Mutating a nanobody against a DUF4352 protein

The target was a DUF4352 domain-containing protein from Microbacteriaceae: MVEATWGQVADLGNGVQATIADSKRLEVKAETPGETSGPAVALTVELTNKSQGSIDVGSPIVTLTDQAGVLGQPTTSSPFKPFTGSVAPGKSAAAVLVFLVPRSDAGPFKLSVTYAAGQPTALFSGTI

The starting nanobody, numbered sequentially along its chain, was: EVQLVESGGGLVQAGGSLRLSCVASGIDISKSTMAWYRQPPGNERDWVATIGISSAYYADSVKGRFTVSRDNAKNTLYLQMNSLEPEDTATYYCWDLRDDIWGQGTLVTVSS

Modelled complex:
């Protein structure tokens, strides 16, 4: 596990670097059956592949928790944008991850990102 | 070809202010995550600030004193440094996160 704050680069030790490039609060309108509307946070995660091989980023494992350890509820409602496909050597990809959190929840928050199963985890912390 | 050129460094007394510039070419900084780092003499390069599309983040040591900004029309990244301390003495670099491109650096010396 590699720890960093928002905007700081997490060097995963395998040629891949991650950071939180943007964060904001917003209101989400649910667009997918079974998802909930409400106050949310959006976090932009950027991955840079400095390794010699392509990396698969299509199935990341992500978790947002507040200071008390309460989970944010992930949603695929706008502006959610998943990582897609793979990242070639020397290239980057970005995703926008969206979590419902109560408007009163000031954080700080922790975002755990594992870009694929079996890969190192980045743990980011900060306020939104 | 991406190039980053820092300027605005110099000698300043403690308590003073400087604004650093980083002029970019070959990229559109309005769509890029950019950062400032600094390397104190004899030490490793330290993170100072990052600016994304809508957010800015700062190292604890510079919060409240430094402000990162950009002028998209001039394709230029800025670092406004206020209340400078001798510990801020370093070579300052701008960095393009996605392309992993660094500038050549600009030296800031803060005298007591």
């Amino acid at each position: 596990m590699v720890e960093a704050t928002w905007g700081q680069v997490a060097d995963l030790g395998n040629g891949v670097q991650a950071t939180i490039a943007d964060s904001k609060r917003l209101e989400v309108k649910a667009e997918t059956p079974g998802e909930t509307s409400g106050p949310a946070v959006a976090l932009t995660v950027e991955l840079t592949n400095k390794s010699q091989g392509s990396i698969d980023v299509g199935s990341p494992i992500v978790t947002l928790t507040d200071q008390a350890g309460v989970l944010g509820q992930p949603t695929t409602s706008s502006p959610f944008k998943p990582f897609t496909g793979s990242v070639a050597p020397g290239k980057s990809a970005a995703a926008v991850l969206v979590f419902l959190v109560p408007r009163s929840d000031a954080g700080p928050f922790k975002l755990s990102v594992t870009y694929a199963a079996g890969q190192p985890t980045a743990l980011f912390s900060g306020t939104i | 070809e991406v190039q980053l050129v820092e300027s605005g460094g110099g000698l300043v007394q403690a308590g003073g202010s400087l604004r650093l510039s980083c002029v970019a070419s070959g990229i559109d900084i309005s769509k890029s995550t950019m950062a400032w780092y600094r390397q104190p003499p004899g030490n490793e390069r330290d993170w100072v600030a990052t600016i994304g599309i809508s957010s800015a983040y700062y190292a604890d040591s510079v919060k409240g004193r430094f402000t990162v900004s950009r002028d998209n029309a001039k394709n230029t990244l800025y670092l406004q440094m206020n209340s400078l301390e001798p510990e801020d003495t370093a070579t300052y670099y701008c960095w393009d996160l996605r392309d992993d491109i660094w500038g050549q650096g600009t030296l800031v010396t803060v005298s007591s």

All structures and binding outcomes here are computer predictions, not measurements.

The first candidate was Leu97Tyr + Asp100Glu, both in the binder's CDR3 loop. Leu97 had rested on the target's Thr19 and Glu46, while Asp100 formed a salt bridge with its Lys50. All told, the variant was predicted to bind far more weakly than the start. No reliable pose emerged, so the contacts could not show which mutation was responsible.

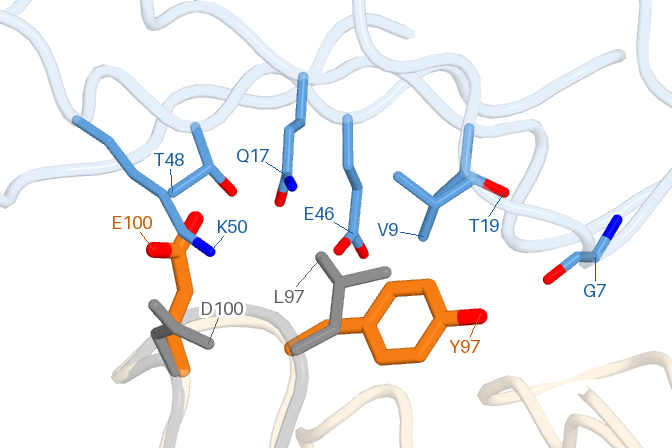
Leu97Tyr + Asp100Glu laid onto the starting pose near target Thr19, Glu46 and Lys50, with old side chains gray, new ones orange and target residues blue. These views use one predicted model apiece and draw its polar contacts as dashes; only those that persist from model to model count as bonds in the text.

Thr50Ser + Leu97Phe + Asp100Leu changed the same CDR3 positions along with CDR2's Thr50, which packed against the target's Gly7 and hydrogen-bonded to its backbone. Predicted binding strength was far lower than for the start, with no dependable placement. Serine lacks threonine's methyl group and leucine cannot form a salt bridge, so either loss might have mattered.

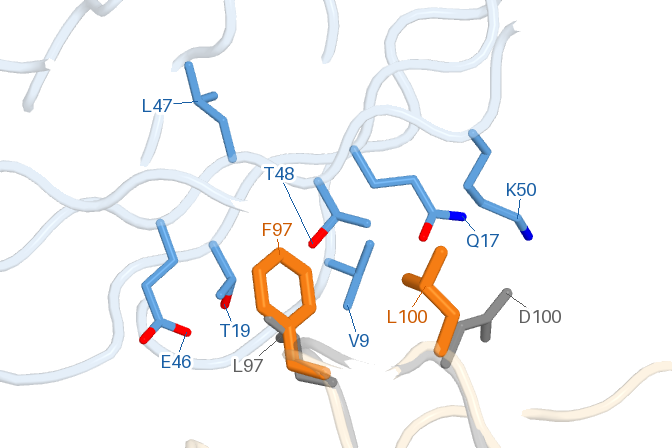
Leu97Phe and Asp100Leu near target Thr19, Glu46 and Lys50.

Leu97Phe was then tried alone, replacing the leucine that lay on the target's Thr19 and Glu46. The model indicated improved binding, and this became the working design. The phenyl ring kept those partners and reached the target's Val9, Gln17, Ala18, Leu47 and Thr48, although binder Arg98 lost a backbone hydrogen bond to target Ser92. A broad, flat ring probably covered these strands more fully than leucine could. The previous candidate's trouble therefore seemed to involve its other mutations.

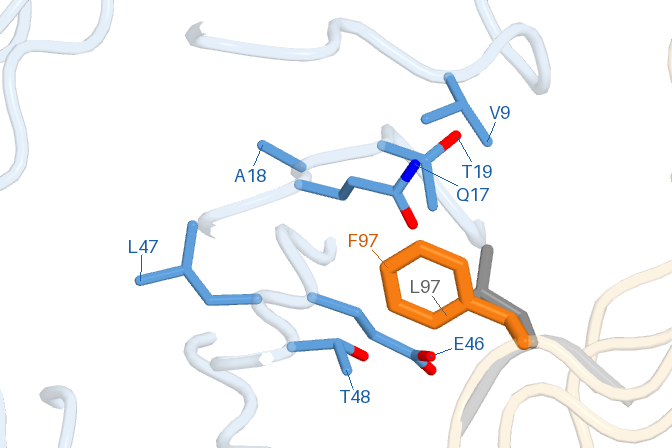
Leu97Phe with target Val9, Gln17, Ala18, Thr19, Glu46, Leu47 and Thr48.

Next came Thr33Val + Ile53Tyr. Thr33 in CDR1 had hydrogen-bonded to the target's Glu46, and Ile53 in CDR2 had made a backbone hydrogen bond to its Asp22. Carrying this pair, the binder was predicted to form a stronger interaction than the working design, and both mutations were kept.

Val33 packed on the target's Ala21. Tyr53 retained the Asp22 bond, lay across target Ala21, Asp22 and Thr44, made a backbone-to-backbone hydrogen bond with Ala21, and hydrogen-bonded to Glu46. Tyrosine seemed to take over threonine's polar job while adding packing, though neither mutation was tested alone. The gain came despite the binder losing Arg98's packing on Ser92 and Asp100's salt bridge.

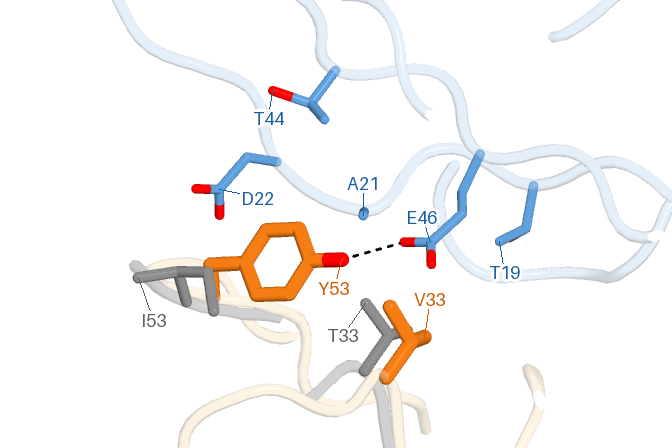
Thr33Val + Ile53Tyr with target Thr19, Ala21, Asp22, Thr44 and Glu46.

Gly52Val + Arg98Gln altered a CDR2 glycine that grazed the target's Ala21 and Asp22, and a CDR3 arginine that packed and formed a salt bridge with its Glu46. Overall, the variant was expected to bind much more weakly, and its pose was uncertain. Glutamine removed the positive charge, while valine may have crowded the place where CDR2 met the target.

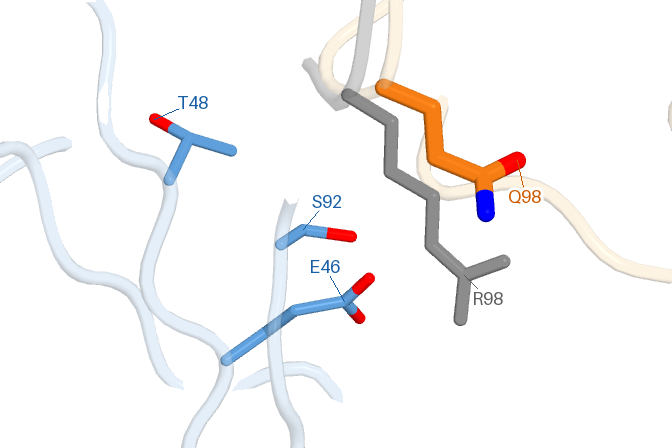
Arg98Gln laid onto the working design's pose near target Glu46, Thr48 and Ser92.

In Tyr53His + Ser54Lys + Asp100Tyr, the binder gave up the tyrosine spanning target Ala21, Asp22, Thr44 and Glu46, a serine hydrogen-bonded to Asp22, and an aspartate now only brushing Lys50. Computed binding strength fell far below that of the working design. No credible pose was found. Lysine might have seemed a natural partner for Asp22, but any such attraction did not rescue this combination.

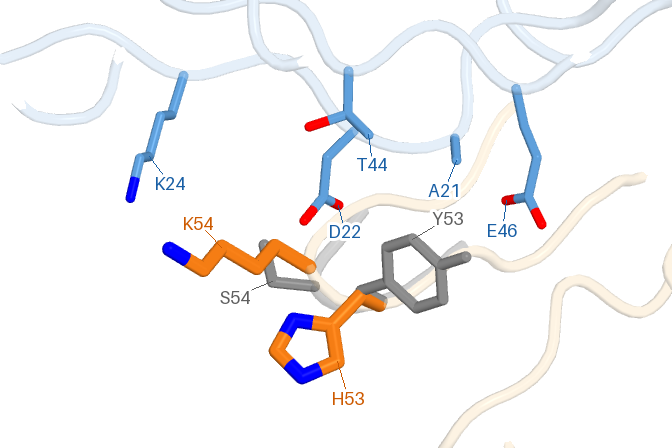
Tyr53His and Ser54Lys laid onto the working design's pose near target Ala21, Asp22, Lys24 and Glu46.

Asp99Glu lengthened a CDR3 side chain that had no consistent contact with the target. The prediction was essentially unaltered binding, so the working design stayed as it was. Glu99 just reached the target's Lys50, and such a glancing contact apparently added little.

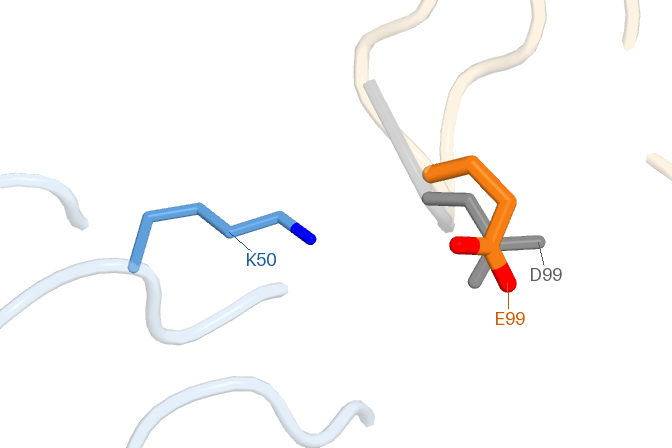
Asp99Glu beside target Lys50.

Gly52Thr + Tyr53His changed the glycine skimming the target's Ala21 and Asp22 and the tyrosine that packed there and bonded to Glu46. With these mutations, the modelled interaction was far weaker, and the binder had no settled position. Threonine added bulk, while the shorter histidine may have been unable to reach Glu46.

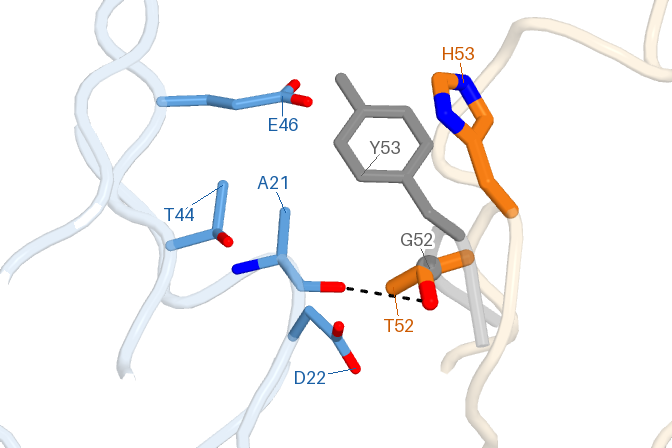
Gly52Thr + Tyr53His near target Ala21, Asp22, Thr44 and Glu46.

Tyr53Ile + Phe97Leu restored two starting residues, removing the rings that covered the target around Ala21 and Thr19. Taken together, these mutations were predicted to weaken binding greatly. Ile53 only grazed the target's Ala21 and Asp22, and Leu97 packed on Thr19 alone. Binder Asp100 regained its salt bridge with Lys50, but that seemed a poor substitute for the aromatic packing. With Val33 still present, neither position 33 nor 53 offered Glu46 a hydrogen bond.

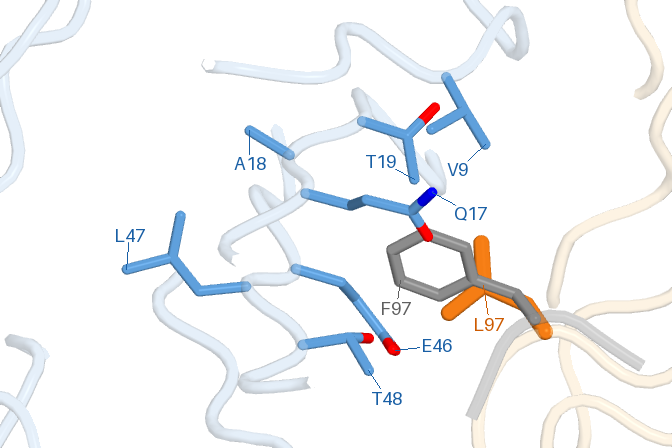
Phe97Leu with target Val9, Gln17, Thr19, Glu46 and Thr48.

Gly52Asn + Ser54Arg + Phe97Tyr replaced the glycine beside the target's Ala21, the serine bonded to its Asp22, and the ring spread between its Val9 and Thr48. Binding was predicted to be far poorer than for the working design, and no trustworthy pose resulted. Burying an unpaired hydroxyl at 97 could be costly, which would also fit the first candidate, but the accompanying mutations left that unproven.

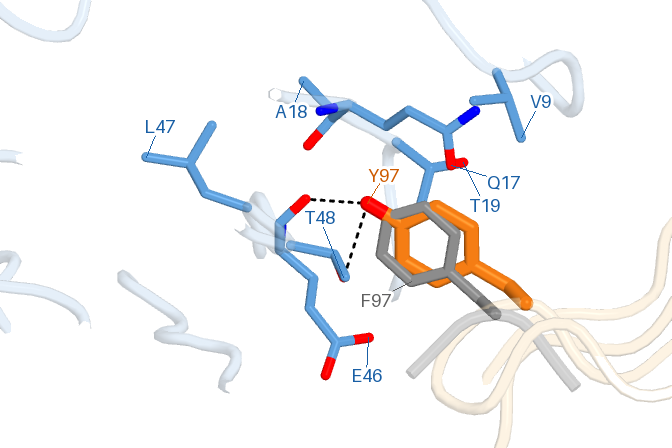
Phe97Tyr near target Val9, Gln17, Thr19, Glu46 and Thr48.

Gly52Lys + Tyr53Ser + Tyr57Lys stayed within CDR2. Besides the glycine and tyrosine at the target's Ala21 and Asp22, it changed Tyr57, which packed on target Trp6 and Gly7 and hydrogen-bonded to Ser23, including its backbone. The model reported severely impaired binding and could not place the binder with confidence. Losing both rings plausibly removed much of the loop's contact surface.

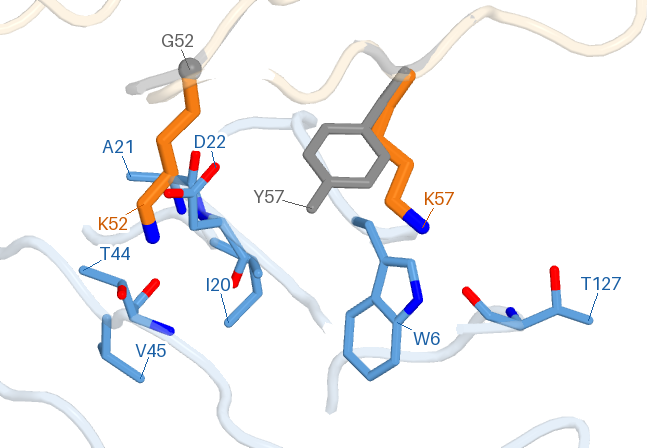
Gly52Lys and Tyr57Lys laid onto the working design's pose near target Trp6, Ile20, Ala21 and Asp22.

Ser32Arg + Ser54Asn + Asp99Glu followed. Neither Ser32 in CDR1 nor Asp99 had a steady target contact, whereas Ser54 hydrogen-bonded to the target's Asp22 through both backbone and side chain. With this trio, the binder was expected to hold the target more strongly, and it became the working design.

Asn54 kept a side-chain bond to Asp22, Glu99 brushed Lys50, and Arg32 made no lasting contact. Elsewhere, binder Val33 gained packing on target Thr19 and Arg98 on Ser92, while Ser55 lost a hydrogen bond to the backbone of target Ser23. These small shifts did not clearly explain the gain. Asp99Glu had been neutral alone, which hinted at the other mutations or the combination.

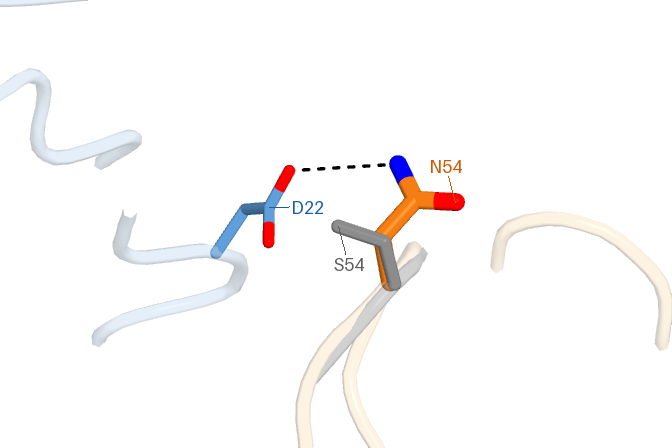
Ser54Asn beside target Asp22.

Tyr53Ser + Tyr57Pro + Phe97Met removed the rings resting on the target's Ala21, Trp6 and Thr19, respectively. On the whole, the variant was predicted to bind far more weakly, with no convincing pose. None of the replacements offered a flat aromatic face, and proline may also have distorted the binder's backbone.

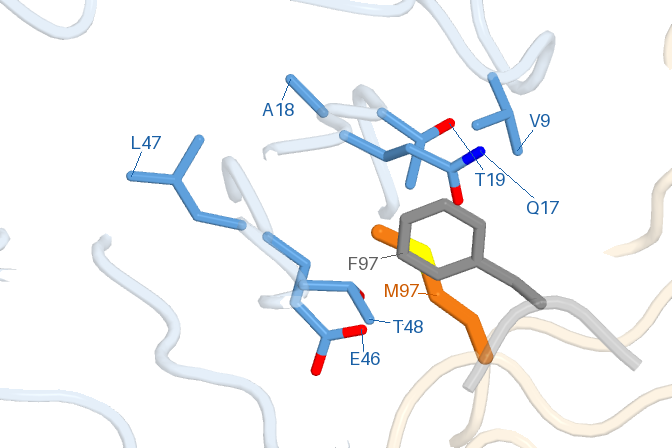
Phe97Met near target Val9, Gln17, Thr19, Glu46 and Thr48.

Thr50Asn + Gly52Met + Asn54Arg changed the binder residues that bonded to the target's Gly7 backbone, grazed its Ala21 and bonded to its Asp22. Modelled binding strength was far below the working design's, and the placement was unreliable. All three replacements were larger, so crowding was a possible cause.

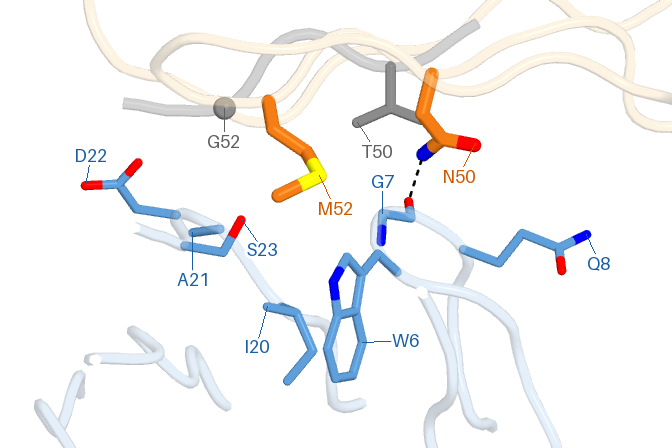
Thr50Asn and Gly52Met near target Gly7, Ile20, Ala21 and Asp22.

Val33Ala + Tyr53His + Tyr57His shrank the valine on the target's Thr19 and Ala21, along with the tyrosines bonded to its Glu46 and Ser23. The calculation pointed to greatly impaired binding and yielded no firm pose. Histidine kept a ring at both tyrosine sites but perhaps lacked the reach, and alanine offered less packing surface.

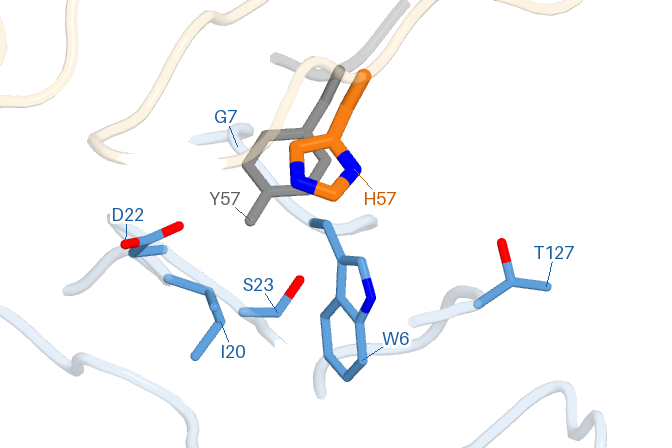
Tyr57His near target Trp6, Gly7, Asp22 and Ser23.

Tyr57Val changed only the tyrosine that lay on the target's Trp6 and Gly7 and bonded to its Ser23. Carrying valine, the binder formed a far weaker predicted interaction. Val57 still packed on Trp6 and Gly7, but the Ser23 hydrogen bonds were gone. New packing of binder Asn54 on Asp22 and a backbone bond from Glu99 to Lys50 did not compensate. The site appeared to need tyrosine's length and hydroxyl, consistent with the lysine, proline and histidine candidates.

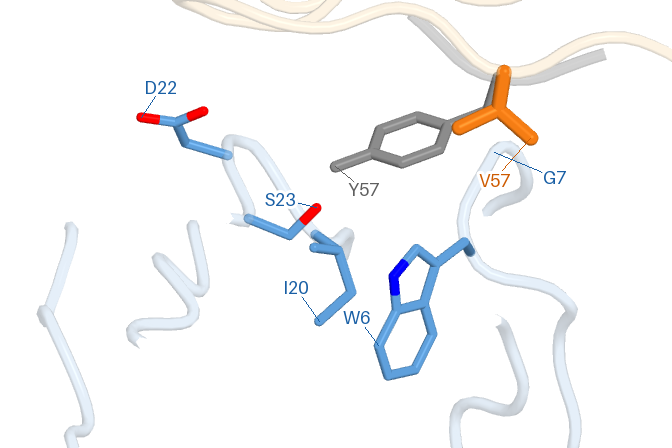
Tyr57Val with target Trp6, Gly7, Ile20, Asp22 and Ser23.

Gly52Leu put a side chain where the binder had made only faint contact with the target's Ala21. In the end, this variant was predicted to bind much more weakly, and no reliable pose emerged. This single mutation suggested that there was no room for a side chain, or that the loop needed glycine's backbone flexibility. Either reading fitted every candidate that had replaced Gly52.

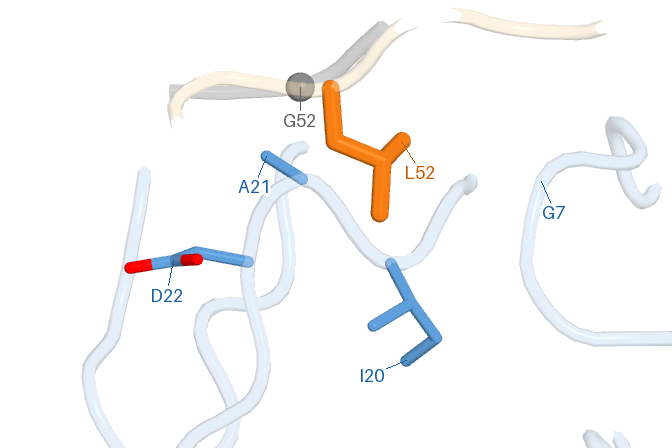
Gly52Leu near target Gly7, Ile20, Ala21 and Asp22.

Thr50Leu + Ser55Ala + Trp95His altered the threonine bonded to the target's Gly7 backbone, a CDR2 serine bonded to its Asp22, and a CDR3 tryptophan packed on its Val9. Expected binding strength was far lower than for the working design, again without a dependable pose. Two hydrogen-bonding hydroxyls and a large nonpolar surface went at once, so their effects could not be separated.

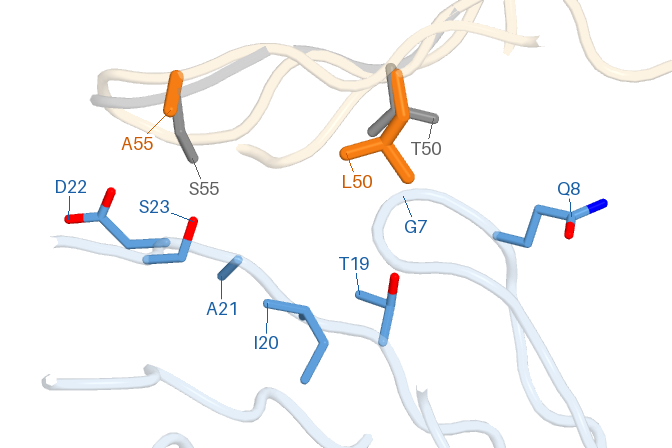
Thr50Leu and Ser55Ala laid onto the working design's pose near target Gly7, Gln8, Asp22 and Ser23.

The best design overall carried Ser32Arg + Thr33Val + Ile53Tyr + Ser54Asn + Leu97Phe + Asp99Glu. It had a confidently modelled interface and was predicted to bind far better than the start.

Its sequence was: EVQLVESGGGLVQAGGSLRLSCVASGIDISKRVMAWYRQPPGNERDWVATIGYNSAYYADSVKGRFTVSRDNAKNTLYLQMNSLEPEDTATYYCWDFREDIWGQGTLVTVSS

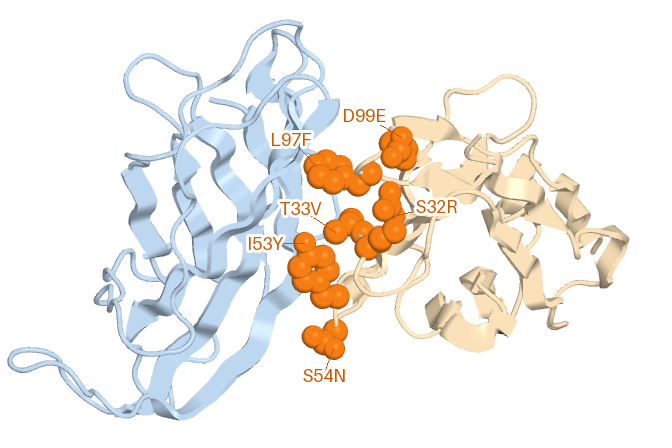
The whole final complex, with the target pale blue, the binder pale orange and side chains that differ from the start as orange spheres.

For this target, the predictions favored aromatic side chains spread over its strands and the neighboring loop. Binder position 97 suited phenylalanine, covering the patch around target Val9, Thr19 and Thr48. Position 57 called for tyrosine, packing on target Trp6 and Gly7 while bonding to Ser23. Tyrosine also appeared to suit position 53, lying on target Ala21 and bonding to Glu46, with Val33 alongside, although that evidence came from combined mutations.

Around those rings, the favored design kept small hydrogen-bonding residues at 54 and 55 for the target's Asp22, Thr50 for its Gly7 backbone, and Arg98 for its Glu46. Binder Trp47 covered target Gly7 and Gln8, and Trp95 covered Val9. These supporting roles were not tested individually, and a salt bridge to the target's Lys50 appeared dispensable. The predictions argued most clearly against adding a side chain at Gly52 or shrinking the aromatic residues, and more tentatively against long, positively charged residues at 54 or tyrosine at 97.